The target is a bacterial cytidyltransferase-like domain-containing protein.

Target sequence: MRIAITSGYFDPMHRGHLELLDLARAQGDVLWVIVNTDAQAALKKGKAFIDQDTRLAVTTALRVVDRAVLSVDTDGSVCATLDWLIGEAKAQGHEAIFCKGGDRHAGNIPEMTVLNKHGAKLIDGLGAKIDSSSRIIAQAKKPSA

Starting minibinder sequence: GPARESDLSPDDAEQFRILRITFRTLIEDMPPRRRDAFVRFPVEHASSPALAEMLARDLGRQIAELQ

Folding the sequences together gives this model.
């Protein structure tokens, strides 16, 4: 079985994330998603807007998602989590591929070290930027009219 | 009476609006059996009873409108 793996903050999830997840799911037989923690969101942007357990639940509820996990990493990468999931896939006799969207590619992701260790492939450049979490946060700060 | 947005702290009101928008955006990409779990989890993890009540009511209404 081919396991597609992707990652993201999803804080909050939006249509651009849905497009990424759809495209990532199309690369494999199942889709596993790594969700960044509140601590990682705080490191990146000062805070999480939706707590990590809720973001995990939202991600898990999507039709195209077969499994979602919280990152076990404490830096801005998902390297340890990815190493763990690829190891689980291989232990089950499956292969894993890592999928990234937007402007992410082999030259600018720290996870390439993990992929090279396992001989796992990267599929990059998935999806278009059609929404943003910042726009949704700004909309939500306005009282309902 | 029923909890209203004005009964929420500013942080809870923001949370309510974010989750309302997020669910409205995603609900058609959730199989029916997973929609109840989506509603139940944020309700059970809400930071206040008023937020829990408003989430249950609003998100439940959105599911009912699709059925």
């Amino acid at each position: 079985m081919r396991i597609a793996i992707t990652s993201g903050y999803f804080d909050p999830m939006h249509r651009g994330h849905l497009e990424l997840l759809d495209l990532a799911r199309a690369q494999g037989d199942v889709l596993w998603v790594i969700v960044n923690t509140d601590a990682q969101a705080a490191l990146k942007k000062g805070k999480a807007f939706i707590d990590q357990d809720t973001r995990l639940a939202v991600t898990t509820a999507l039709r195209v998602v077969d499994r979602a996990v919280l990152s076990v990493d404490t830096d801005g990468s998902v390297c340890a989590t990815l190493d763990w999931l690829i190891g689980e896939a291989k232990a089950q006799g499956h292969e894993a591929i890592f999928c990234k969207g937007g402007d992410r590619h082999a030259g600018n992701i720290p996870e390439m070290t993990v992929l090279n260790k396992h001989g796992a492939k990267l599929i990059d450049g998935l999806g278009a930027k059609i929404d943003s979490s910042s726009r949704i946060i700004a909309q939500a700060k306005k009282p309902s009219a | 009476g029923p909890a209203r947005e004005s009964d929420l702290s500013p942080d809870d009101a923001e949370q309510f609006r974010i989750l309302r928008i997020t669910f409205r955006t995603l609900i058609e990409d959730m199989p029916p059996r997973r929609r109840d779990a989506f509603v139940r989890f944020p309700v059970e993890h809400a930071s206040s009873p008023a937020l829990a009540e408003m989430l249950a009511r609003d998100l439940g209404r959105q599911i009912a409108e699709l059925q």

Every structure and binding outcome here is a computed prediction, with no experimental measurement behind it.

## Design 1

Problem: On the binder's first helix, I18 rests against target P12, I50 and I137, and I21 against target I136, Q139 and A140. What verdict would you give I18->Q/I21->E?

Solution: Very unfavourable; predicted binding drops sharply. No reliable pose emerges, but polar replacements probably suit this largely hydrophobic patch poorly. The starting sequence remains the parent, meaning the best design so far.

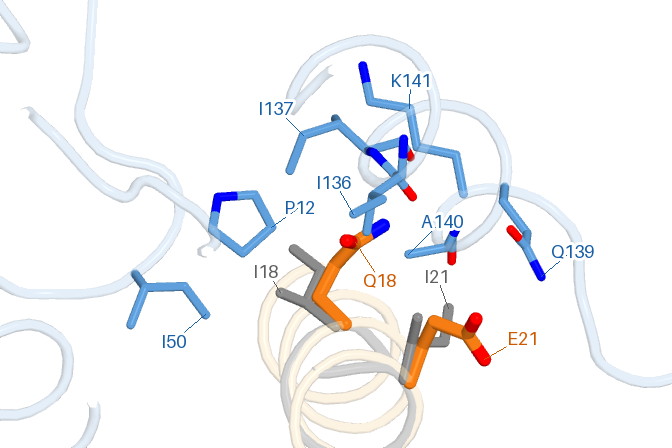
I18->Q/I21->E laid onto the parent's pose, with old side chains gray, new ones orange and target residues, including P12, I50 and I136, blue. The close-ups each come from a single predicted structure, whose polar contacts are dashed; the text goes by what most predictions agree on, which may be fewer bonds.

## Design 2

Problem: Binder loop residue E5 hydrogen-bonds to target S144, binder R17 to the backbone of target A140 and K142, and binder I21 lies against target I136, Q139 and A140. Is binding gained or reduced with E5->T/R17->Y/I21->H?

Solution: Greatly reduced, by prediction. The binder cannot be placed confidently; losing arginine's hydrogen bonds or isoleucine's fit could each contribute.

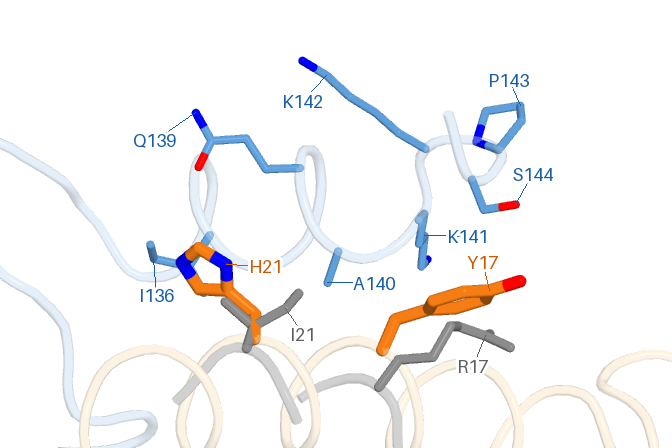
R17->Y and I21->H beside target I136 and Q139 through S144.

## Design 3

Problem: E14, on the binder's first helix, forms a salt bridge with target K47. Is E14->W predicted to improve on the parent?

Solution: No, it is a step backward. The pose is uncertain, though tryptophan cannot keep the salt bridge and may be too bulky to offer useful packing in exchange.

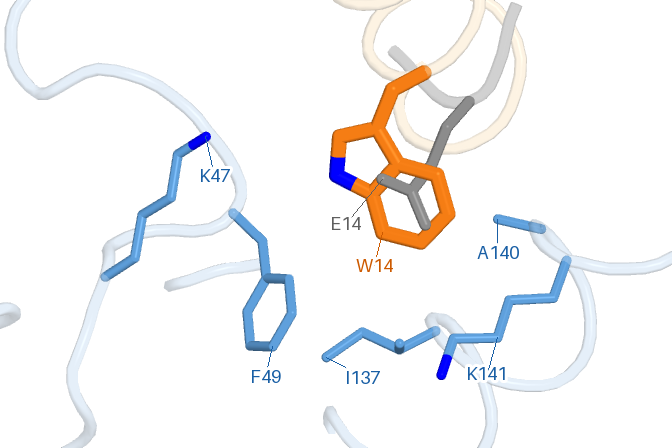
E14->W near target K47, F49 and A140.

## Design 4

Problem: Binder E5 hydrogen-bonds to target S144, and binder Q15, on the first helix, to the backbone of target F49. If we swap in E5->D/Q15->L, does the binder hold on any differently?

Solution: Yes, it is predicted to lose much of its hold. No dependable pose shows why, but leucine's side chain cannot hydrogen-bond, and aspartate has less reach than glutamate.

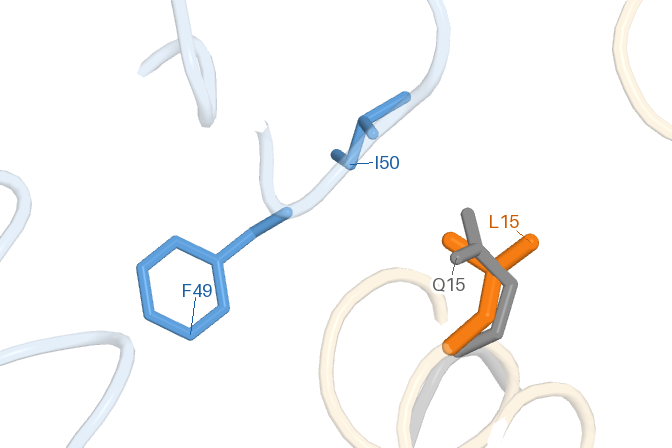
Q15->L beside target F49 and I50.

## Design 5

Problem: Binder E14 pairs with target K47. Binder D29, ending the first helix, touches target L18, shares a backbone hydrogen bond with target R63 and sits near target D22. What is your verdict on E14->L/D29->A?

Solution: Very favourable; predicted binding rises sharply, and this becomes the parent. Binder L14 nestles against target F49, A140 and K141, while A29 keeps the contacts with target L18 and R63. Binder D11 takes over the salt bridge, although E5 and Q15 lose their hydrogen bonds. Added hydrophobic packing and relief of repulsion from target D22 are both plausible causes, and neither is isolated.

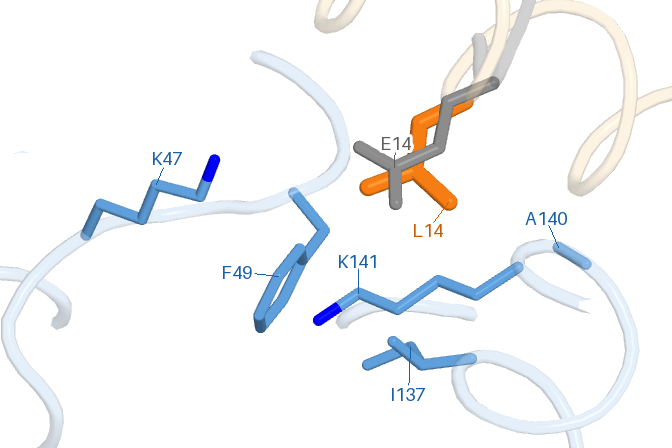
E14->L among target K47, F49, A140 and K141.

## Design 6

Problem: Binder L14 now meets target F49, A140 and K141. Is binding gained or reduced with L14->F?

Solution: Reduced, in the prediction. Phenylalanine keeps those neighbours and adds target I137, so the contacts alone do not explain the decline. Together with the tryptophan result, it suggests that aromatic rings fit here less comfortably than leucine.

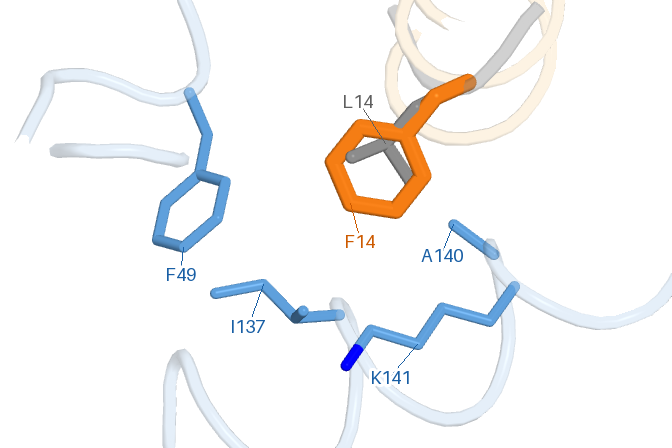
L14->F beside target F49, I137, A140 and K141.

## Design 7

Problem: Binder D11 pairs with target K47, and L14 lies against target F49, A140 and K141. On the binder's second helix, R34 touches target A61 and hydrogen-bonds to the target backbone at L62 and V65. Is D11->I/L14->Q/R34->M predicted to be an improvement?

Solution: No, it is a large step backward, with no trustworthy pose. A salt bridge, hydrophobic packing and hydrogen bonds are all at stake, so no single mutation can be blamed.

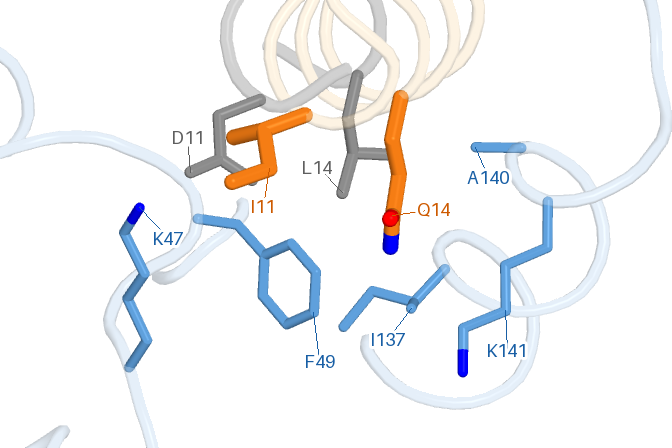
L14->Q and D11->I near target K47, F49 and K141.

## Design 8

Problem: I27, on the binder's first helix, makes no lasting contact with the target. Does swapping in I27->R change the binder's hold?

Solution: Yes, it is predicted to hold on better, and becomes the parent. R27 makes no lasting contact either. Elsewhere, binder I21 gains packing with target I136 and binder L26 with target L18, while binder D11 loses its salt bridge and T22 loses packing. The benefit seems indirect, perhaps because arginine suits a solvent-facing position.

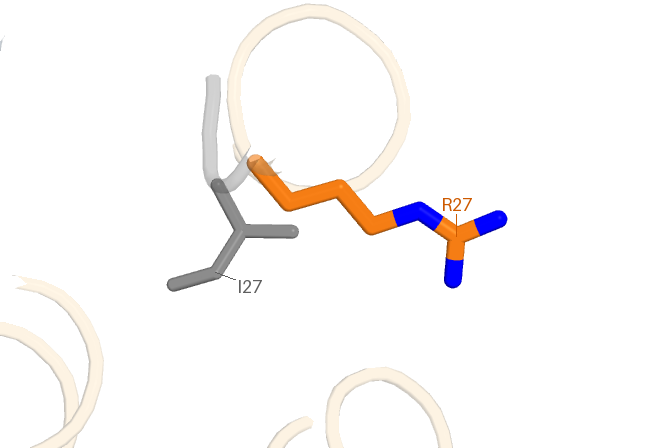
I27->R, with no target residue near enough to draw.

## Design 9

Problem: T22, on the binder's first helix, grazes target P12, M13 and V58. F41, on its second, leans on target D53, T54 and A57. How would you judge T22->I/F41->L?

Solution: Very unfavourable; computed binding falls steeply. Binder I22 settles against target P12, but L41 loses target T54. Leucine may cover this helix less well than a broad ring, though the paired mutations leave the cause open.

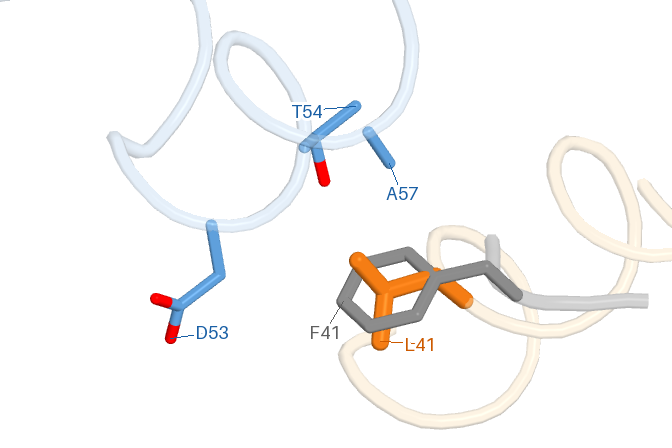
F41->L facing target D53, T54 and A57.

## Design 10

Problem: Along the binder's first helix, R17 bonds to the backbone of target A140 and K142, I18 meets target P12, I50 and I137, and L26 meets target M13 and L18. Is binding gained or reduced with R17->E/I18->V/L26->P?

Solution: Predicted binding is much reduced, and the pose is unresolved. Glutamate cannot donate arginine's hydrogen bonds, valine fills less space and proline tends to break helices; any of these may matter.

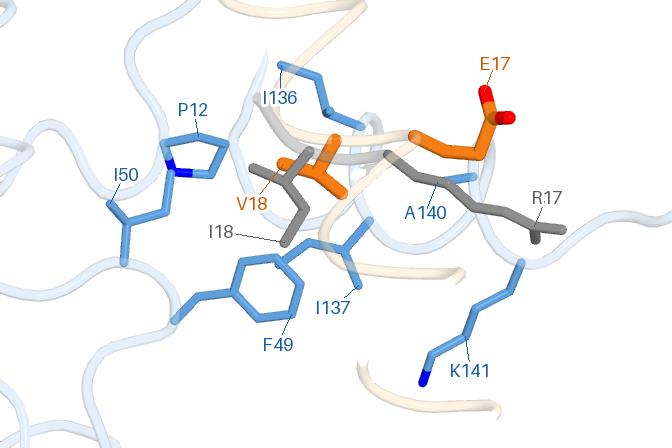
I18->V and R17->E near target P12, I50, I137 and A140.

## Design 11

Problem: Binder L19, on the first helix, touches target I50, while F41 covers target D53, T54 and A57. Would you expect L19->S/F41->H to improve on the parent?

Solution: No, the prediction is a large step backward. Binder H41 keeps those neighbours and adds a hydrogen bond to target T54, but S19 loses target I50. The new bond apparently cannot make up for weaker hydrophobic packing.

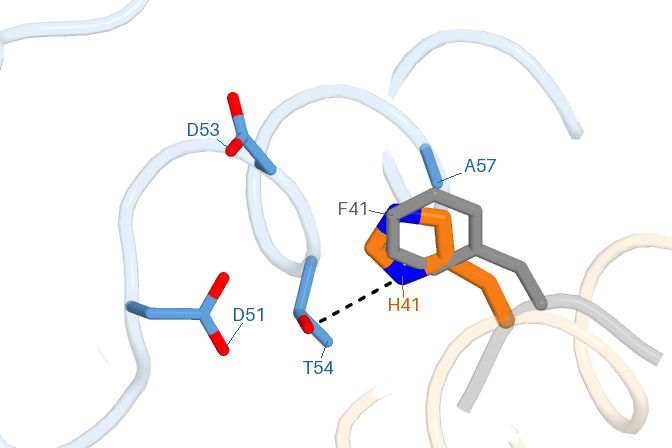
F41->H beside target D51, D53, T54 and A57.

## Design 12

Problem: Binder T22 only brushes target P12, M13 and V58, while R34 touches target A61 and bonds to the target backbone at T60, L62 and V65. With T22->W/R34->I, does the binder hold on any differently?

Solution: Yes, its modelled hold is far weaker. Binder W22 contacts target P12, I50 and V58 and bonds to the backbone of target M13, but binder I18 shifts away from target P12 and I50. I34 merely rests on target L62. Crowding by tryptophan and the loss of arginine's hydrogen bonds are both possible reasons.

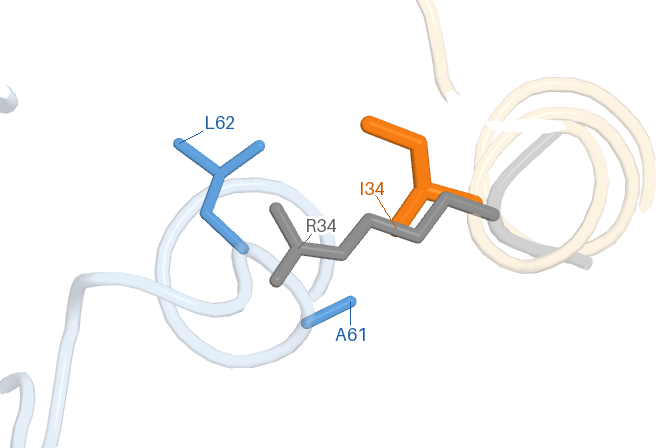
R34->I near target A61 and L62, with the parent laid onto the new pose.

## Design 13

Problem: The binder's terminal G1 has no stable target contact, T22 skims target P12, M13 and V58, and E28 hydrogen-bonds through its backbone to target R63. What verdict fits G1->R/T22->I/E28->Q?

Solution: Neutral; predicted binding is about flat, so the parent stays. Binder R1 finds no steady partner, I22 meets target P12 and V58, and Q28 keeps the backbone bond. Isoleucine seems tolerable at 22, making F41->L the likelier liability in design 9.

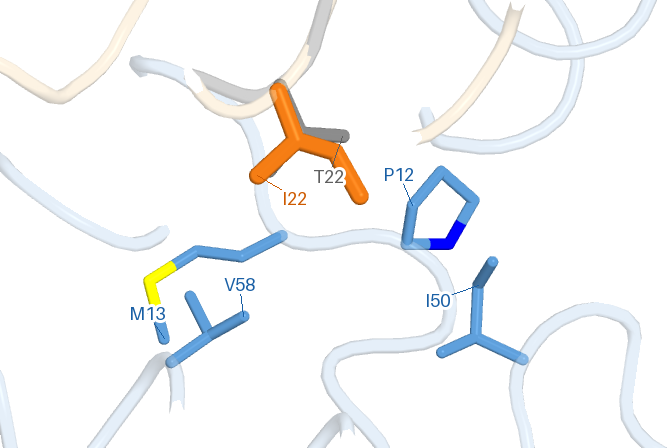
T22->I among target P12, M13, I50 and V58.

## Design 14

Problem: On the binder's first helix, T25 touches target R15 and the E28 backbone bonds to target R63. P42, on its second, has no persistent target contact. Is binding gained or reduced with T25->I/E28->R/P42->V?

Solution: Gained, by prediction, and all three mutations carry forward. Binder I25 stays against target R15, R28 grazes target R63, and V42 grazes target T54. Binder H45 now touches and hydrogen-bonds to target D51. Removing proline may steady the second helix and position H45, but no mutation can be credited alone.

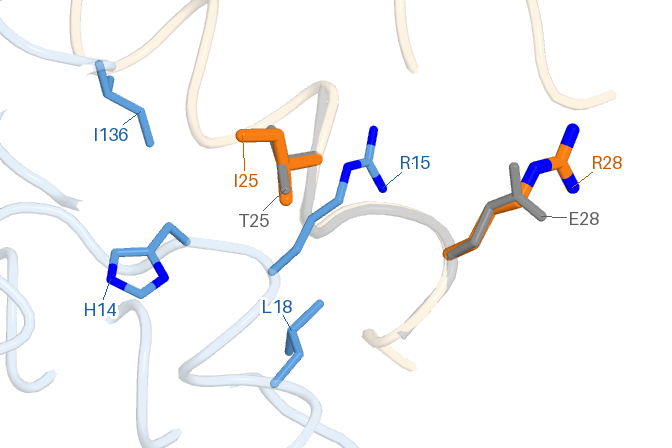
T25->I and E28->R with target H14, R15, L18 and I136.

## Design 15

Problem: Binder L19 meets target I50, L26 meets target M13 and L18, and R34 bonds to the target backbone at T60, L62 and V65. Is L19->Y/L26->I/R34->H predicted to beat the parent?

Solution: No, it is a step backward. Binder Y19 adds target T54 and I26 adds target V58, but H34 bonds only to the backbone of target A61, and H45 loses target D51. The extra packing probably fails to offset the lost hydrogen bonds.

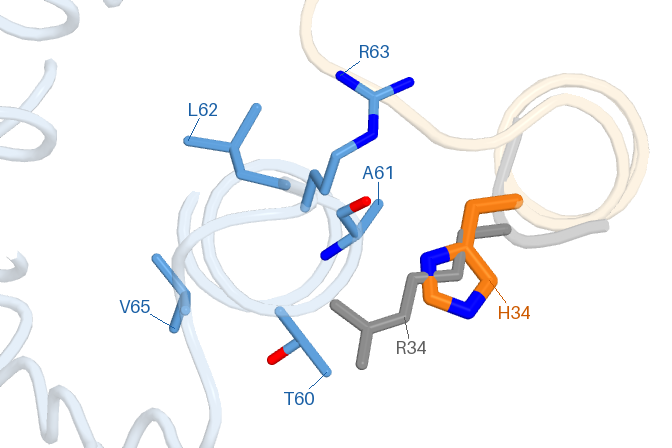
R34->H beside target T60, A61, L62 and V65.

## Design 16

Problem: Binder A29 touches target L18 and shares a backbone hydrogen bond with target R63. If we swap in A29->Q, does the hold change?

Solution: Not really; it is predicted to be much as before, and the parent stays. Q29 keeps both interactions. Side-chain size seems to matter little between these uncharged residues, perhaps because the hydrogen bond needs only the backbone.

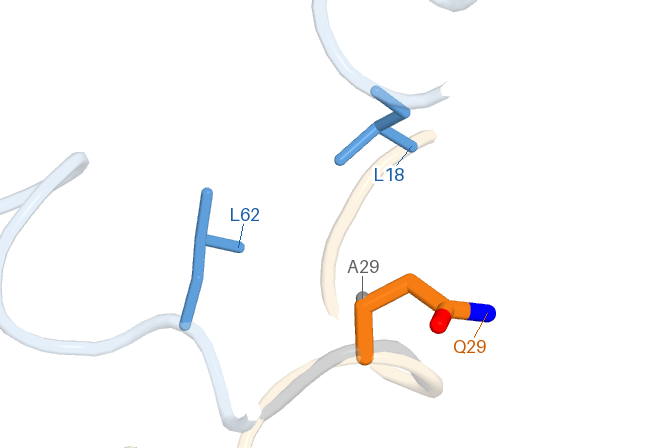
A29->Q near target L18 and L62.

## Design 17

Problem: Binder L19 contacts target I50, L26 contacts target M13 and L18, and F41 contacts target D53, T54 and A57. What verdict would you give L19->F/L26->G/F41->M?

Solution: Very unfavourable; predicted binding falls a long way. Binder F19 adds target T54, but G26 hardly reaches the target, M41 keeps only target T54, and H45 loses its bond to target D51. Thinner packing on both helices is a likely cause, and glycine may also loosen the first.

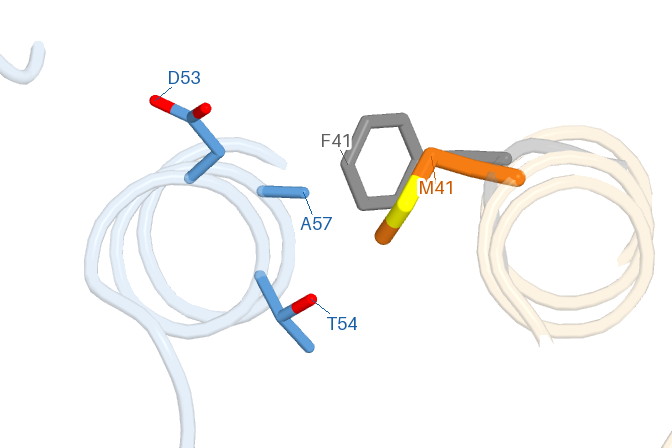
F41->M facing target D53, T54 and A57.

## What this target wants

The best design overall is design 14, predicted to bind far better than the start. It carries E14->L/T25->I/I27->R/E28->R/D29->A/P42->V.

Final sequence: GPARESDLSPDDALQFRILRITFRILRRAMPPRRRDAFVRFVVEHASSPALAEMLARDLGRQIAELQ

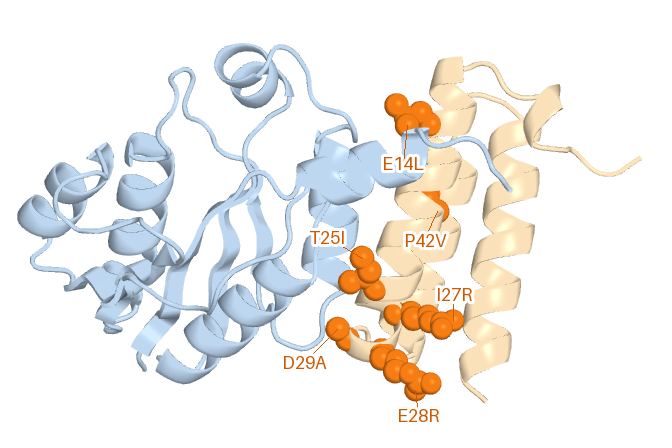
The final complex, with the target pale blue, the binder pale orange and side chains that differ from the start as orange spheres.

The predictions favour an aliphatic face on the binder's first helix: L14 against target A140 and K141, I18 and L19 around target I50, I21 against target I136, and L26 against target M13 and L18. On the second helix, they favour keeping the F41 ring over target D53, T54 and A57.

Around this packing, they favour hydrogen bonds from binder Q15, R17 and R34 to the target backbone, and from binder H45 to target D51. An uncharged residue suits binder position 29, near acidic target D22, and arginine is preferred to isoleucine at 27.

Most of these preferences are inferred from combined mutations, whereas the case against aromatic rings at binder position 14 rests on single ones. With that caution, the predictions advise against polar or very small residues on the hydrophobic face, proline within the helices, and giving up R34 or F41 for extra contacts elsewhere.